Mutating an antibody Fv against DnaJ homolog subfamily B member 9

The target is DnaJ homolog subfamily B member 9, a co-chaperone of the Hsp70 system. The sequence used here, which may cover just one domain, is: PHTTSPLLSRKDFYKILGVAPESNEDEIKKAYRKMALKFHPDKNSDADAEDKFKEIAEAYEILTDPKKRSIYDQFGEEGEK

The starting antibody Fv is: VH: EVQLVQSGAEVKKPGASVKVSCKASGYRFIFYYIYWVRQAPGQGLEWIGEIYPFDAKTNFNEKFKSRATLTVDTSTSTAYLELSSLRSEDTAVYYCARGPRGGYWGQGTLVTVSS VL: DIQMTQSPSSLSASVGDRVTITCKASQNVDKYLAWFQQKPGKAPKGLIYSASNLHSGVPSRFSGSGSGTDFTLTISSLQPEDFATYYCQQSYSNSITFGQGTKVEIK

Predicted structure:
Amino acid sequence: PHTTSPLLSRKDFYKILGVAPESNEDEIKKAYRKMALKFHPDKNSDADAEDKFKEIAEAYEILTDPKKRSIYDQFGEEGEK
Amino acid sequence: EVQLVQSGAEVKKPGASVKVSCKASGYRFIFYYIYWVRQAPGQGLEWIGEIYPFDAKTNFNEKFKSRATLTVDTSTSTAYLELSSLRSEDTAVYYCARGPRGGYWGQGTLVTVSS
Amino acid sequence: DIQMTQSPSSLSASVGDRVTITCKASQNVDKYLAWFQQKPGKAPKGLIYSASNLHSGVPSRFSGSGSGTDFTLTISSLQPEDFATYYCQQSYSNSITFGQGTKVEIK
């Protein structure tokens, strides 16, 4: 399989959620819940919690919308624009 | 802009129930906890409980756990507080807020319980 | 429940004064502490979260400090719009609690 350099050089939503690129929507939802329990700024007072959580939420939004996920897998984060 | 808009004032008799709504806009509703807080006339703030709209999981102040129900409708981005077996001491302004950091609050809903 | 005790319960001050309000927790709350301002007839407004972080749009004359059990809200130069009641809140435990409030009045 080929990888494009933009996908590897920016945000990796699969790594952010701790899931494989072939993960289904249920696996992505479960991973989000686990990460949210750990890093949600409402439950975590660390200075970087809000920034980490925003990345986690963005990853969830992109990877659980079939259209957005398809674009992301093809073009990386910048293709979302 | 983030907004939380609550339902209007209610007058209830002892023993009744009340259901207050909190409609959220301007942000992704499922990702942020909704807090419920009340304030009796001339008194301080009292936390009732919270709900996480993503999975509808709740935590409650033990004082309210047997009488309070928190729900969400993600299709309308609306959270609800229902308080049953009302007494006169439940007279208060009820607020919803987005999480404990307190950046965004509803305008408040006055619930008056009198015979 | 973790009890939050504010001092003083009320104070009178003049425009330009430095105002200090303290909040003491009955148990360690790390930095899970927020400060709110409330004016009569209005919802509370968040000022400080995580003990020391200002919310967006809050004037820099407000600052928060502390961790563990002892926390302070400081207004470096009181303005006419700062006359209000101030509350602290802990969110360390699963049961959120507020301080009893500190009313800041014009002298």
């Amino acid at each position: 399989p080929h990888t494009t350099s933009p996908l590897l050089s920016r945000k990796d939503f699969y790594k952010i959620l701790g899931v494989a690129p072939e993960s289904n929507e249920d696996e992505i939802k479960k991973a989000y819940r686990k990460m949210a329990l750990k890093f949600h700024p409402d439950k975590n007072s660390d200075a970087d919690a809000e920034d980490k959580f925003k990345e986690i939420a963005e990853a969830y939004e992109i990877l659980t919308d079939p259209k957005k996920r398809s674009i992301y897998d093809q073009f990386g984060e910048e293709g979302e624009k | 802009e983030v907004q939380l808009v609550q339902s209007g004032a209610e007058v209830k008799k002892p023993g009744a129930s009340v259901k207050v709504s909190c409609k959220a806009s301007g942000y992704r509703f499922i990702f942020y906890y909704i807090y419920w807080v009340r304030q009796a006339p001339g008194q301080g703030l009292e936390w009732i409980g919270e709900i996480y709209p993503f999975d509808a999981k709740t935590n409650f102040n033990e004082k309210f756990k047997s009488r309070a129900t928190l729900t969400v409708d993600t299709s309308t981005s609306t959270a609800y507080l229902e308080l049953s077996s009302l007494r006169s001491e439940d007279t208060a302004v009820y607020y919803c807020a987005r999480g404990p950091r307190g950046g965004y609050w509803g305008q408040g809903t006055l619930v008056t319980v009198s015979s | 429940d973790i009890q939050m005790t504010q001092s003083p319960s009320s104070l009178s001050a003049s425009v330009g004064d430095r105002v200090t309000i303290t909040c003491k927790a009955s148990q360690n709350v790390d930095k899970y502490l927020a400060w709110f301002q409330q004016k009569p007839g209005k919802a509370p407004k968040g000022l400080i979260y995580s003990a020391s972080n200002l919310h967006s749009g809050v004037p820099s004359r407000f600052s928060g400090s502390g961790s563990g059990t002892d926390f302070t809200l400081t207004i470096s130069s009181l303005q006419p719009e700062d006359f209000a009641t101030y509350y602290c809140q802990q969110s360390y435990s699963n049961s959120i609690t507020f301080g009893q409030g500190t009313k800041v009045e014009i002298k």

Residues are numbered sequentially along each chain, not by an antibody scheme. The site on the target has a helical part, made of Lys29, Tyr32, Arg33, Ala36, Glu50, Phe53, Ala57, Tyr60 and Glu61, and a polar loop running from His40 to Ser45. All structures and binding effects below come from predicting complexes and scoring their interfaces, not from measurement. Each candidate is made from the running best, initially the starting Fv, and compared with it.

Candidate 1 combines heavy-chain Ile30Leu + Phe31Tyr with light-chain Tyr49Pro, and computed binding goes down. In CDR-H1, Phe31 lies against target Tyr32, Phe53, Ala57, Tyr60 and Glu61, and its backbone hydrogen-bonds to target His40. Tyrosine keeps all of this except the Glu61 contact. Heavy-chain position 30 loses a faint touch on target Tyr60, while the light-chain framework position has no lasting contact either way. Elsewhere, heavy-chain Arg101 shifts from target Pro41 to Asp42 and gives up its salt bridge to target Glu50, and light-chain Tyr32 loses a hydrogen bond to the target Lys43 backbone. These indirect losses may matter, but no single mutation can be blamed.

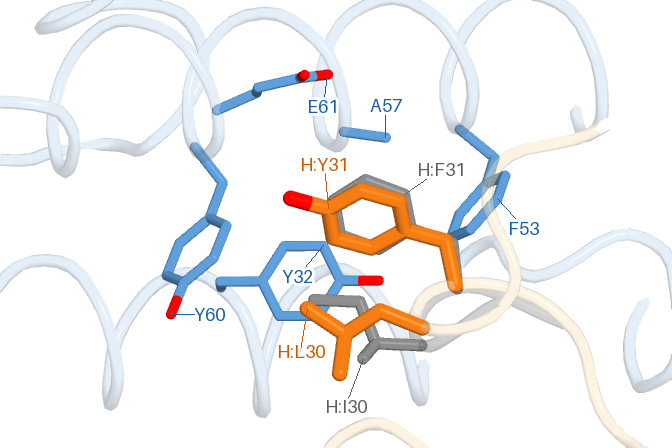
Heavy-chain Ile30Leu + Phe31Tyr, with old side chains gray and new ones orange, beside target Tyr32, Phe53, Ala57, Tyr60 and Glu61 in blue. The close-ups each come from a single predicted structure, whose polar contacts are dashed; the discussion ignores those that don't recur across predictions.

Candidate 2, heavy-chain Tyr52Leu + Phe54Asp + Asp55Ser, scores far below the running best. Before these CDR-H2 mutations, Tyr52 hydrogen-bonds to target Tyr32 and rests against His40, Phe54 covers target Lys29, Tyr32 and Tyr60, and Asp55 grazes target Arg33. The mutant cannot be placed reliably on the target, so its contacts are unknown. Removing two rings from a partly aromatic surface, and putting a charge in place of one, is a plausible cause.

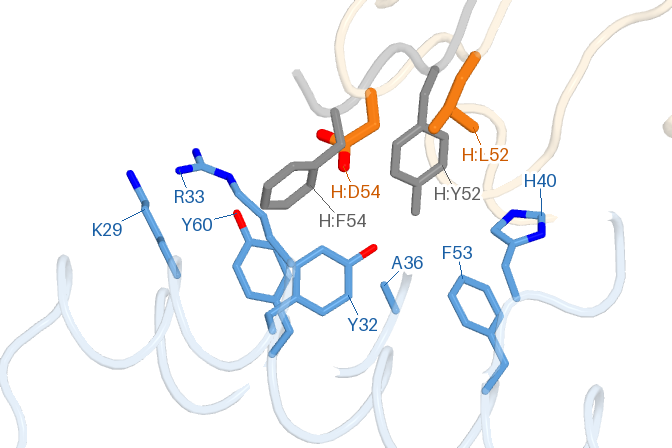
Heavy-chain Tyr52Leu + Phe54Asp near target Lys29, Tyr32, Arg33, His40 and Tyr60.

Candidate 3 carries heavy-chain Tyr52Phe alone and is predicted to diminish binding greatly. Phenylalanine keeps the ring but lacks the hydroxyl that can bond to target Tyr32, and no dependable complex emerges. This suggests that the polar tip of the side chain matters here.

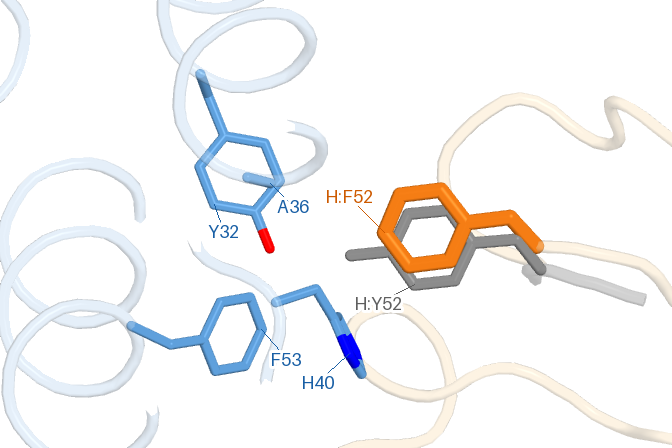
Heavy-chain Tyr52Phe with target Tyr32, Ala36, His40 and Phe53.

Candidate 4, heavy-chain Phe54Leu + light-chain Tyr32Trp, is inferior by the score. Leucine still meets target Tyr32 and Tyr60 but no longer reaches Lys29. In CDR-L1, tryptophan lies along the target loop from Asp42 to Ser45, yet lacks the hydrogen bonds that tyrosine makes to the backbone of target Lys43 and Ser45. Either the smaller hydrophobic side chain or the lost polar bonds could account for the drop.

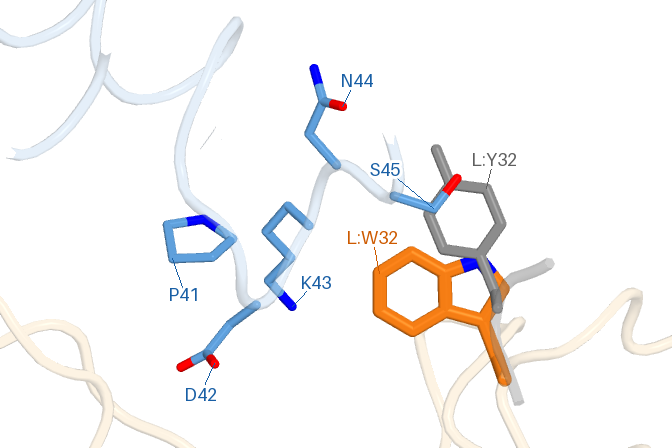
Light-chain Tyr32Trp beside the target loop from Pro41 to Ser45.

With candidate 5, light-chain Tyr32Asp + Ser93Asn, computed binding goes up. Aspartate replaces the tyrosine's packing and backbone bonds along the target loop with a hydrogen bond to target Ser45. Position 93, in CDR-L3, makes no stable contact before or after, but its neighbour Asn94 gains a hydrogen bond to target Lys43. Heavy-chain Arg101 meanwhile comes away from target Pro41. Short polar side chains may suit this polar loop, although the two mutations cannot be judged separately. Both are carried forward in the new running best.

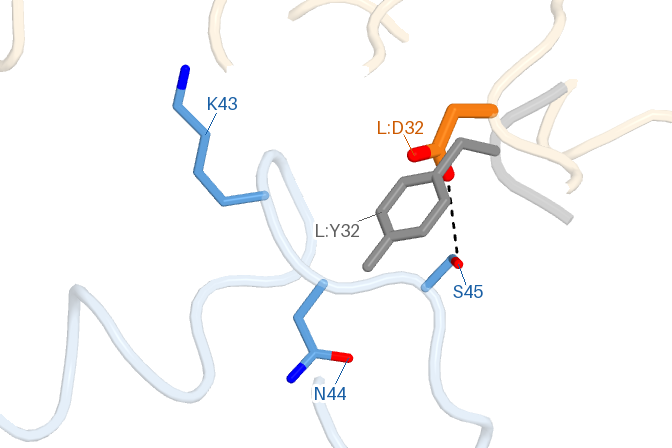
Light-chain Tyr32Asp with target Lys43, Asn44 and Ser45.

Candidate 6 introduces heavy-chain Asp55Trp and scores far below the running best. In that parent design, Asp55 sits against target Arg33 and forms a salt bridge with it. With tryptophan, the prediction yields no trustworthy binding arrangement. The likely reasons are the loss of the complementary charge and the difficulty of fitting so large a ring.

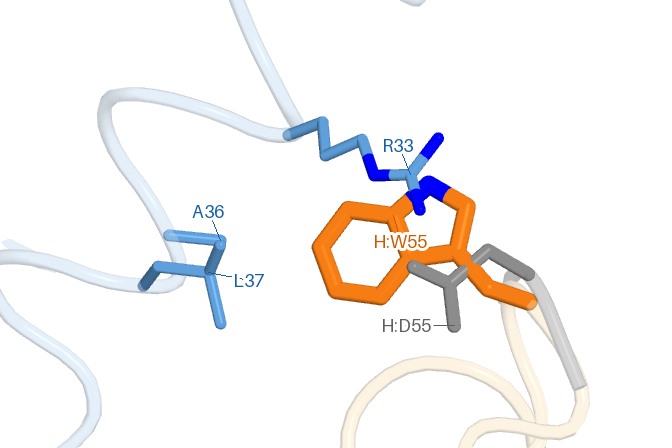
Heavy-chain Asp55Trp near target Arg33, Ala36 and Leu37.

Candidate 7 applies heavy-chain Tyr52Phe to the current running best, and computed binding goes down. This time the contacts can be read: the ring stays on target His40 and meets Ala36, but the hydrogen bond to target Tyr32 is gone. Heavy-chain Arg101 gains packing and a backbone hydrogen bond at target Pro41, evidently without making up the difference. The mutation is thus unfavorable in both backgrounds, though less severely in this one.

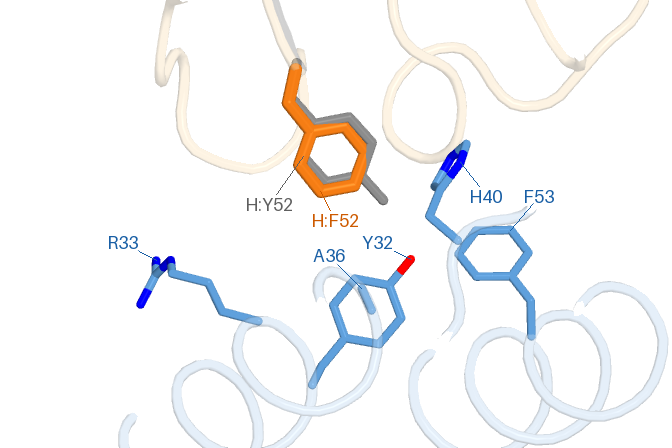
Heavy-chain Tyr52Phe among target Tyr32, Arg33, Ala36, His40 and Phe53.

Candidate 8 joins heavy-chain Arg28Thr + Gly102Asp with light-chain Ser95Thr and is superior by the score. In CDR-H1, Arg28 packs against target Glu61 and forms a salt bridge with it, whereas threonine only brushes it. Neither position 102 in CDR-H3 nor position 95 in CDR-L3 holds a consistent contact before or after. The contacts do not explain the gain. All three mutations pass into the running best.

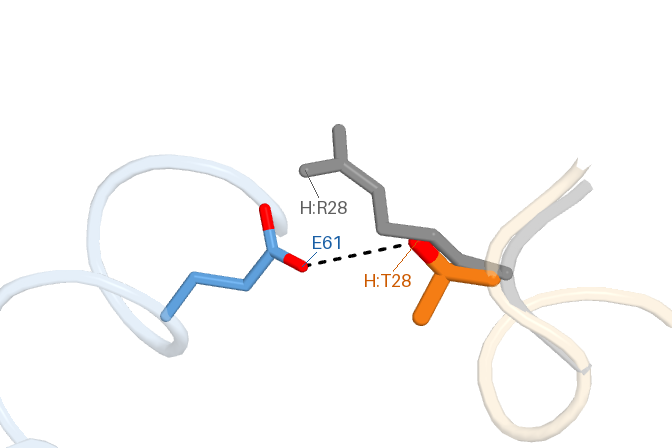
Heavy-chain Arg28Thr beside target Glu61.

Candidate 9, heavy-chain Asp55Ser, is predicted to diminish binding. The salt bridge and packing with target Arg33 dwindle to a marginal contact. Because serine is small, crowding is an unlikely cause. Taken with the tryptophan result, this points to the negative charge as the useful feature of Asp55.

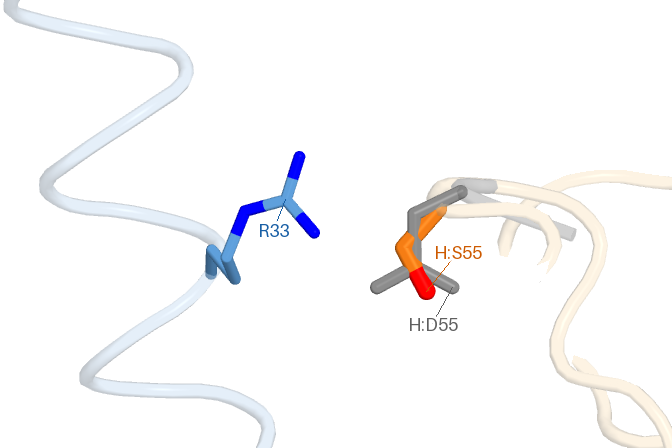
Heavy-chain Asp55Ser next to target Arg33.

Candidate 10, heavy-chain Tyr52Gln, leaves computed binding about unchanged. Glutamine only skims target Tyr32 and His40, where tyrosine makes a hydrogen bond and packs, so neither the ring nor that particular bond seems indispensable. Glutamine and tyrosine share an uncharged polar end that phenylalanine lacks, which may be what this spot prefers, although the contacts alone do not explain the tie. The running best keeps tyrosine.

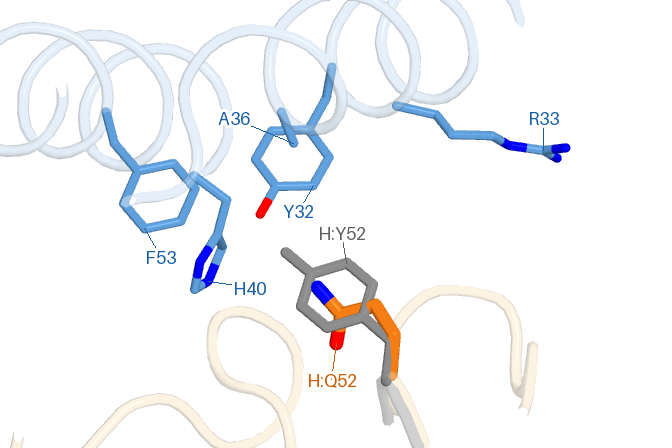
Heavy-chain Tyr52Gln with target Tyr32, Arg33, Ala36, His40 and Phe53.

For candidate 11, heavy-chain Phe31His + Tyr32Leu + Tyr33Arg, computed binding goes down sharply. This stretch of CDR-H1 spans both parts of the site: Phe31 sits on the helical patch, heavy-chain Tyr32 lightly touches target His40, and Tyr33 lies against target His40, Asp42 and Lys43. The mutant has no reliable placement. A more polar ring on the hydrophobic patch and a positive charge near target Lys43 could both hurt, but their effects are not separated.

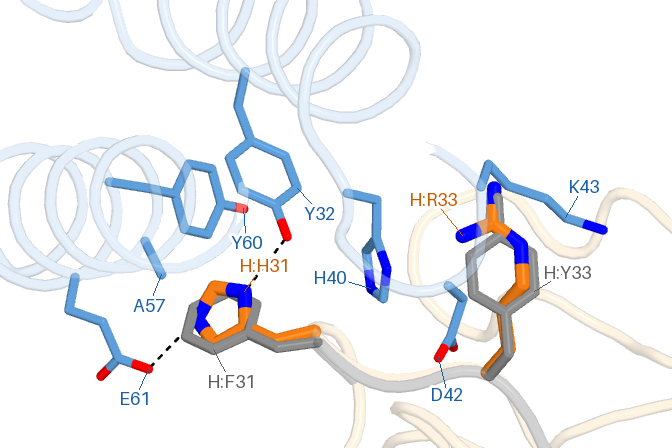
Heavy-chain Phe31His + Tyr33Arg with target Tyr32, His40, Asp42, Lys43, Ala57, Tyr60 and Glu61.

Candidate 12, heavy-chain Tyr52Arg, is far inferior by the score. Tyrosine's contacts with target Tyr32 and His40 give way to a complex too uncertain to interpret. Since glutamine is tolerated, polarity alone is apparently not enough. Arginine may be too long, or its charge may be unwelcome near target Arg33.

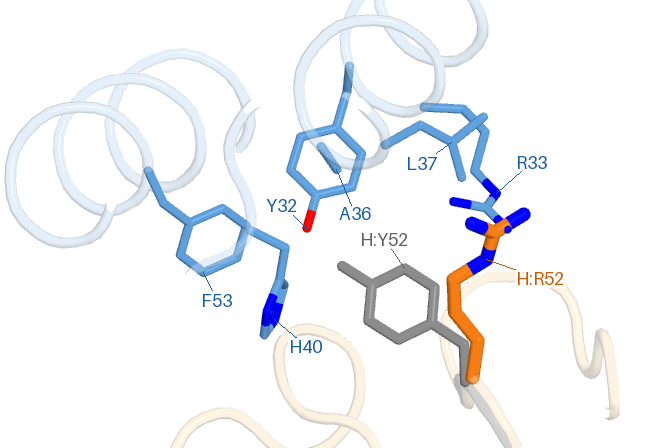
Heavy-chain Tyr52Arg, laid onto the earlier design's pose, with target Tyr32, Arg33, Ala36, Leu37, His40 and Phe53.

Candidate 13 carries heavy-chain Tyr52Val + Pro100His and scores far below the running best. Besides the tyrosine, it replaces a CDR-H3 proline that rests against target Asp42, and the new contacts cannot be modelled with confidence. Valine lacks a polar end, which fits the pattern at position 52, but losing a proline could also alter the shape of CDR-H3.

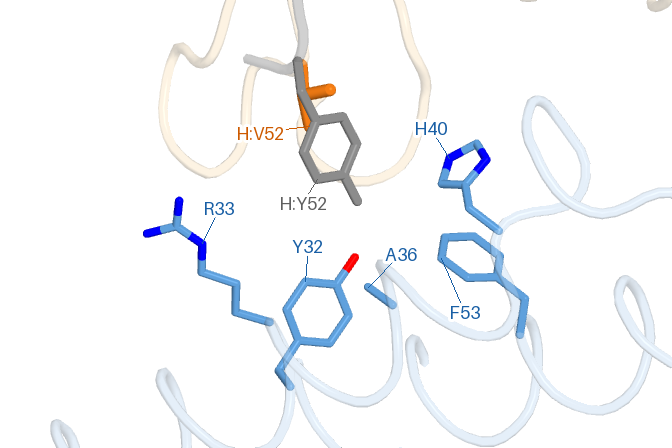
Heavy-chain Tyr52Val near target Tyr32, Arg33, Ala36, His40 and Phe53.

Candidate 14, the heavy-chain reversion Thr28Arg, scores about level with the running best. Arginine restores the packing and salt bridge with target Glu61 that threonine lacks. The bridge seems to add little, perhaps because pairing the charges only just repays the cost of taking them from water. The tie also suggests that candidate 8 owes its gain to one or both of its other mutations. Threonine stays.

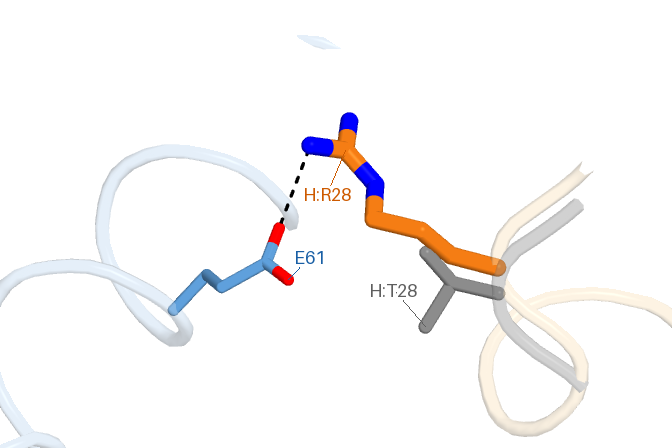
Heavy-chain Thr28Arg beside target Glu61.

Candidate 15, heavy-chain Lys57Ala, is predicted to boost binding. This CDR-H2 lysine has no persistent contact with the target, and alanine comes only just within reach of target Arg33. So faint a contact is unlikely to explain the gain. More plausibly, removing a positive charge near Arg33 eases repulsion and favors its pairing with heavy-chain Asp55. The mutation is kept.

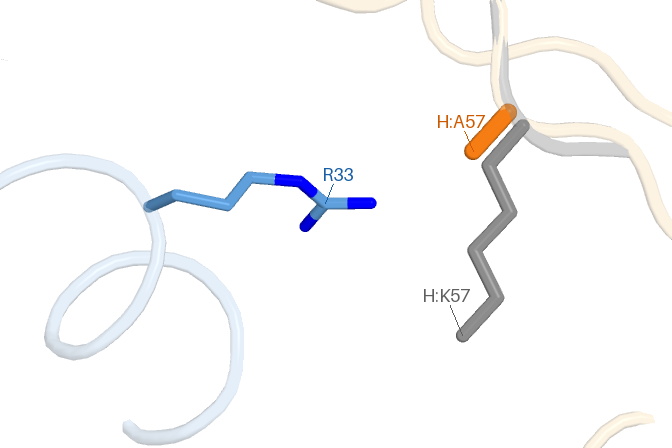
Heavy-chain Lys57Ala next to target Arg33.

Candidate 15 is the best design overall, carrying heavy-chain Arg28Thr + Lys57Ala + Gly102Asp and light-chain Tyr32Asp + Ser93Asn + Ser95Thr. It scores far above the starting Fv, and its interface is predicted with moderate confidence. Its sequence is: VH: EVQLVQSGAEVKKPGASVKVSCKASGYTFIFYYIYWVRQAPGQGLEWIGEIYPFDAATNFNEKFKSRATLTVDTSTSTAYLELSSLRSEDTAVYYCARGPRDGYWGQGTLVTVSS VL: DIQMTQSPSSLSASVGDRVTITCKASQNVDKDLAWFQQKPGKAPKGLIYSASNLHSGVPSRFSGSGSGTDFTLTISSLQPEDFATYYCQQSYNNTITFGQGTKVEIK

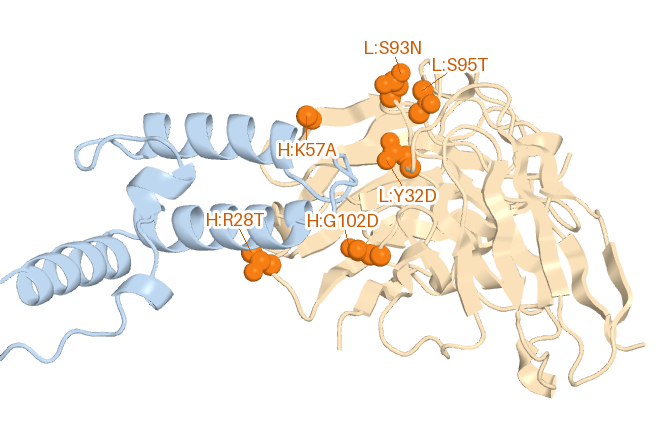
The whole final complex, with the target pale blue, the binder pale orange and the side chains that differ from the start as orange spheres.

On the helical part of this target, the predictions favor aromatic side chains at heavy-chain Phe31 and Phe54, around target Tyr32 and Tyr60, although both are replaced only alongside other mutations. Heavy-chain position 52 does best with an uncharged, polar-ended side chain, tyrosine or glutamine. Facing target Arg33, the favored arrangement is an acid at heavy-chain position 55 and alanine rather than lysine at 57.

Along the target loop, the best model has heavy-chain Tyr33 and Arg101 supplying packing, surrounded by polar partners: heavy-chain Tyr35 bonds to target Asp42, heavy-chain Glu50 and light-chain Asn94 hold target Lys43, and light-chain Asp32 bonds to target Ser45. Heavy-chain Asp102 ends up near the like-charged target Asp42, so it should not be assumed helpful in itself.

The predictions argue against phenylalanine or arginine at heavy-chain position 52, against losing the acid at 55, and against replacing several aromatic residues of CDR-H1 or CDR-H2 at once. They also distinguish between salt bridges: the one to target Arg33 appears worth protecting, while the one to target Glu61 makes little difference to computed binding.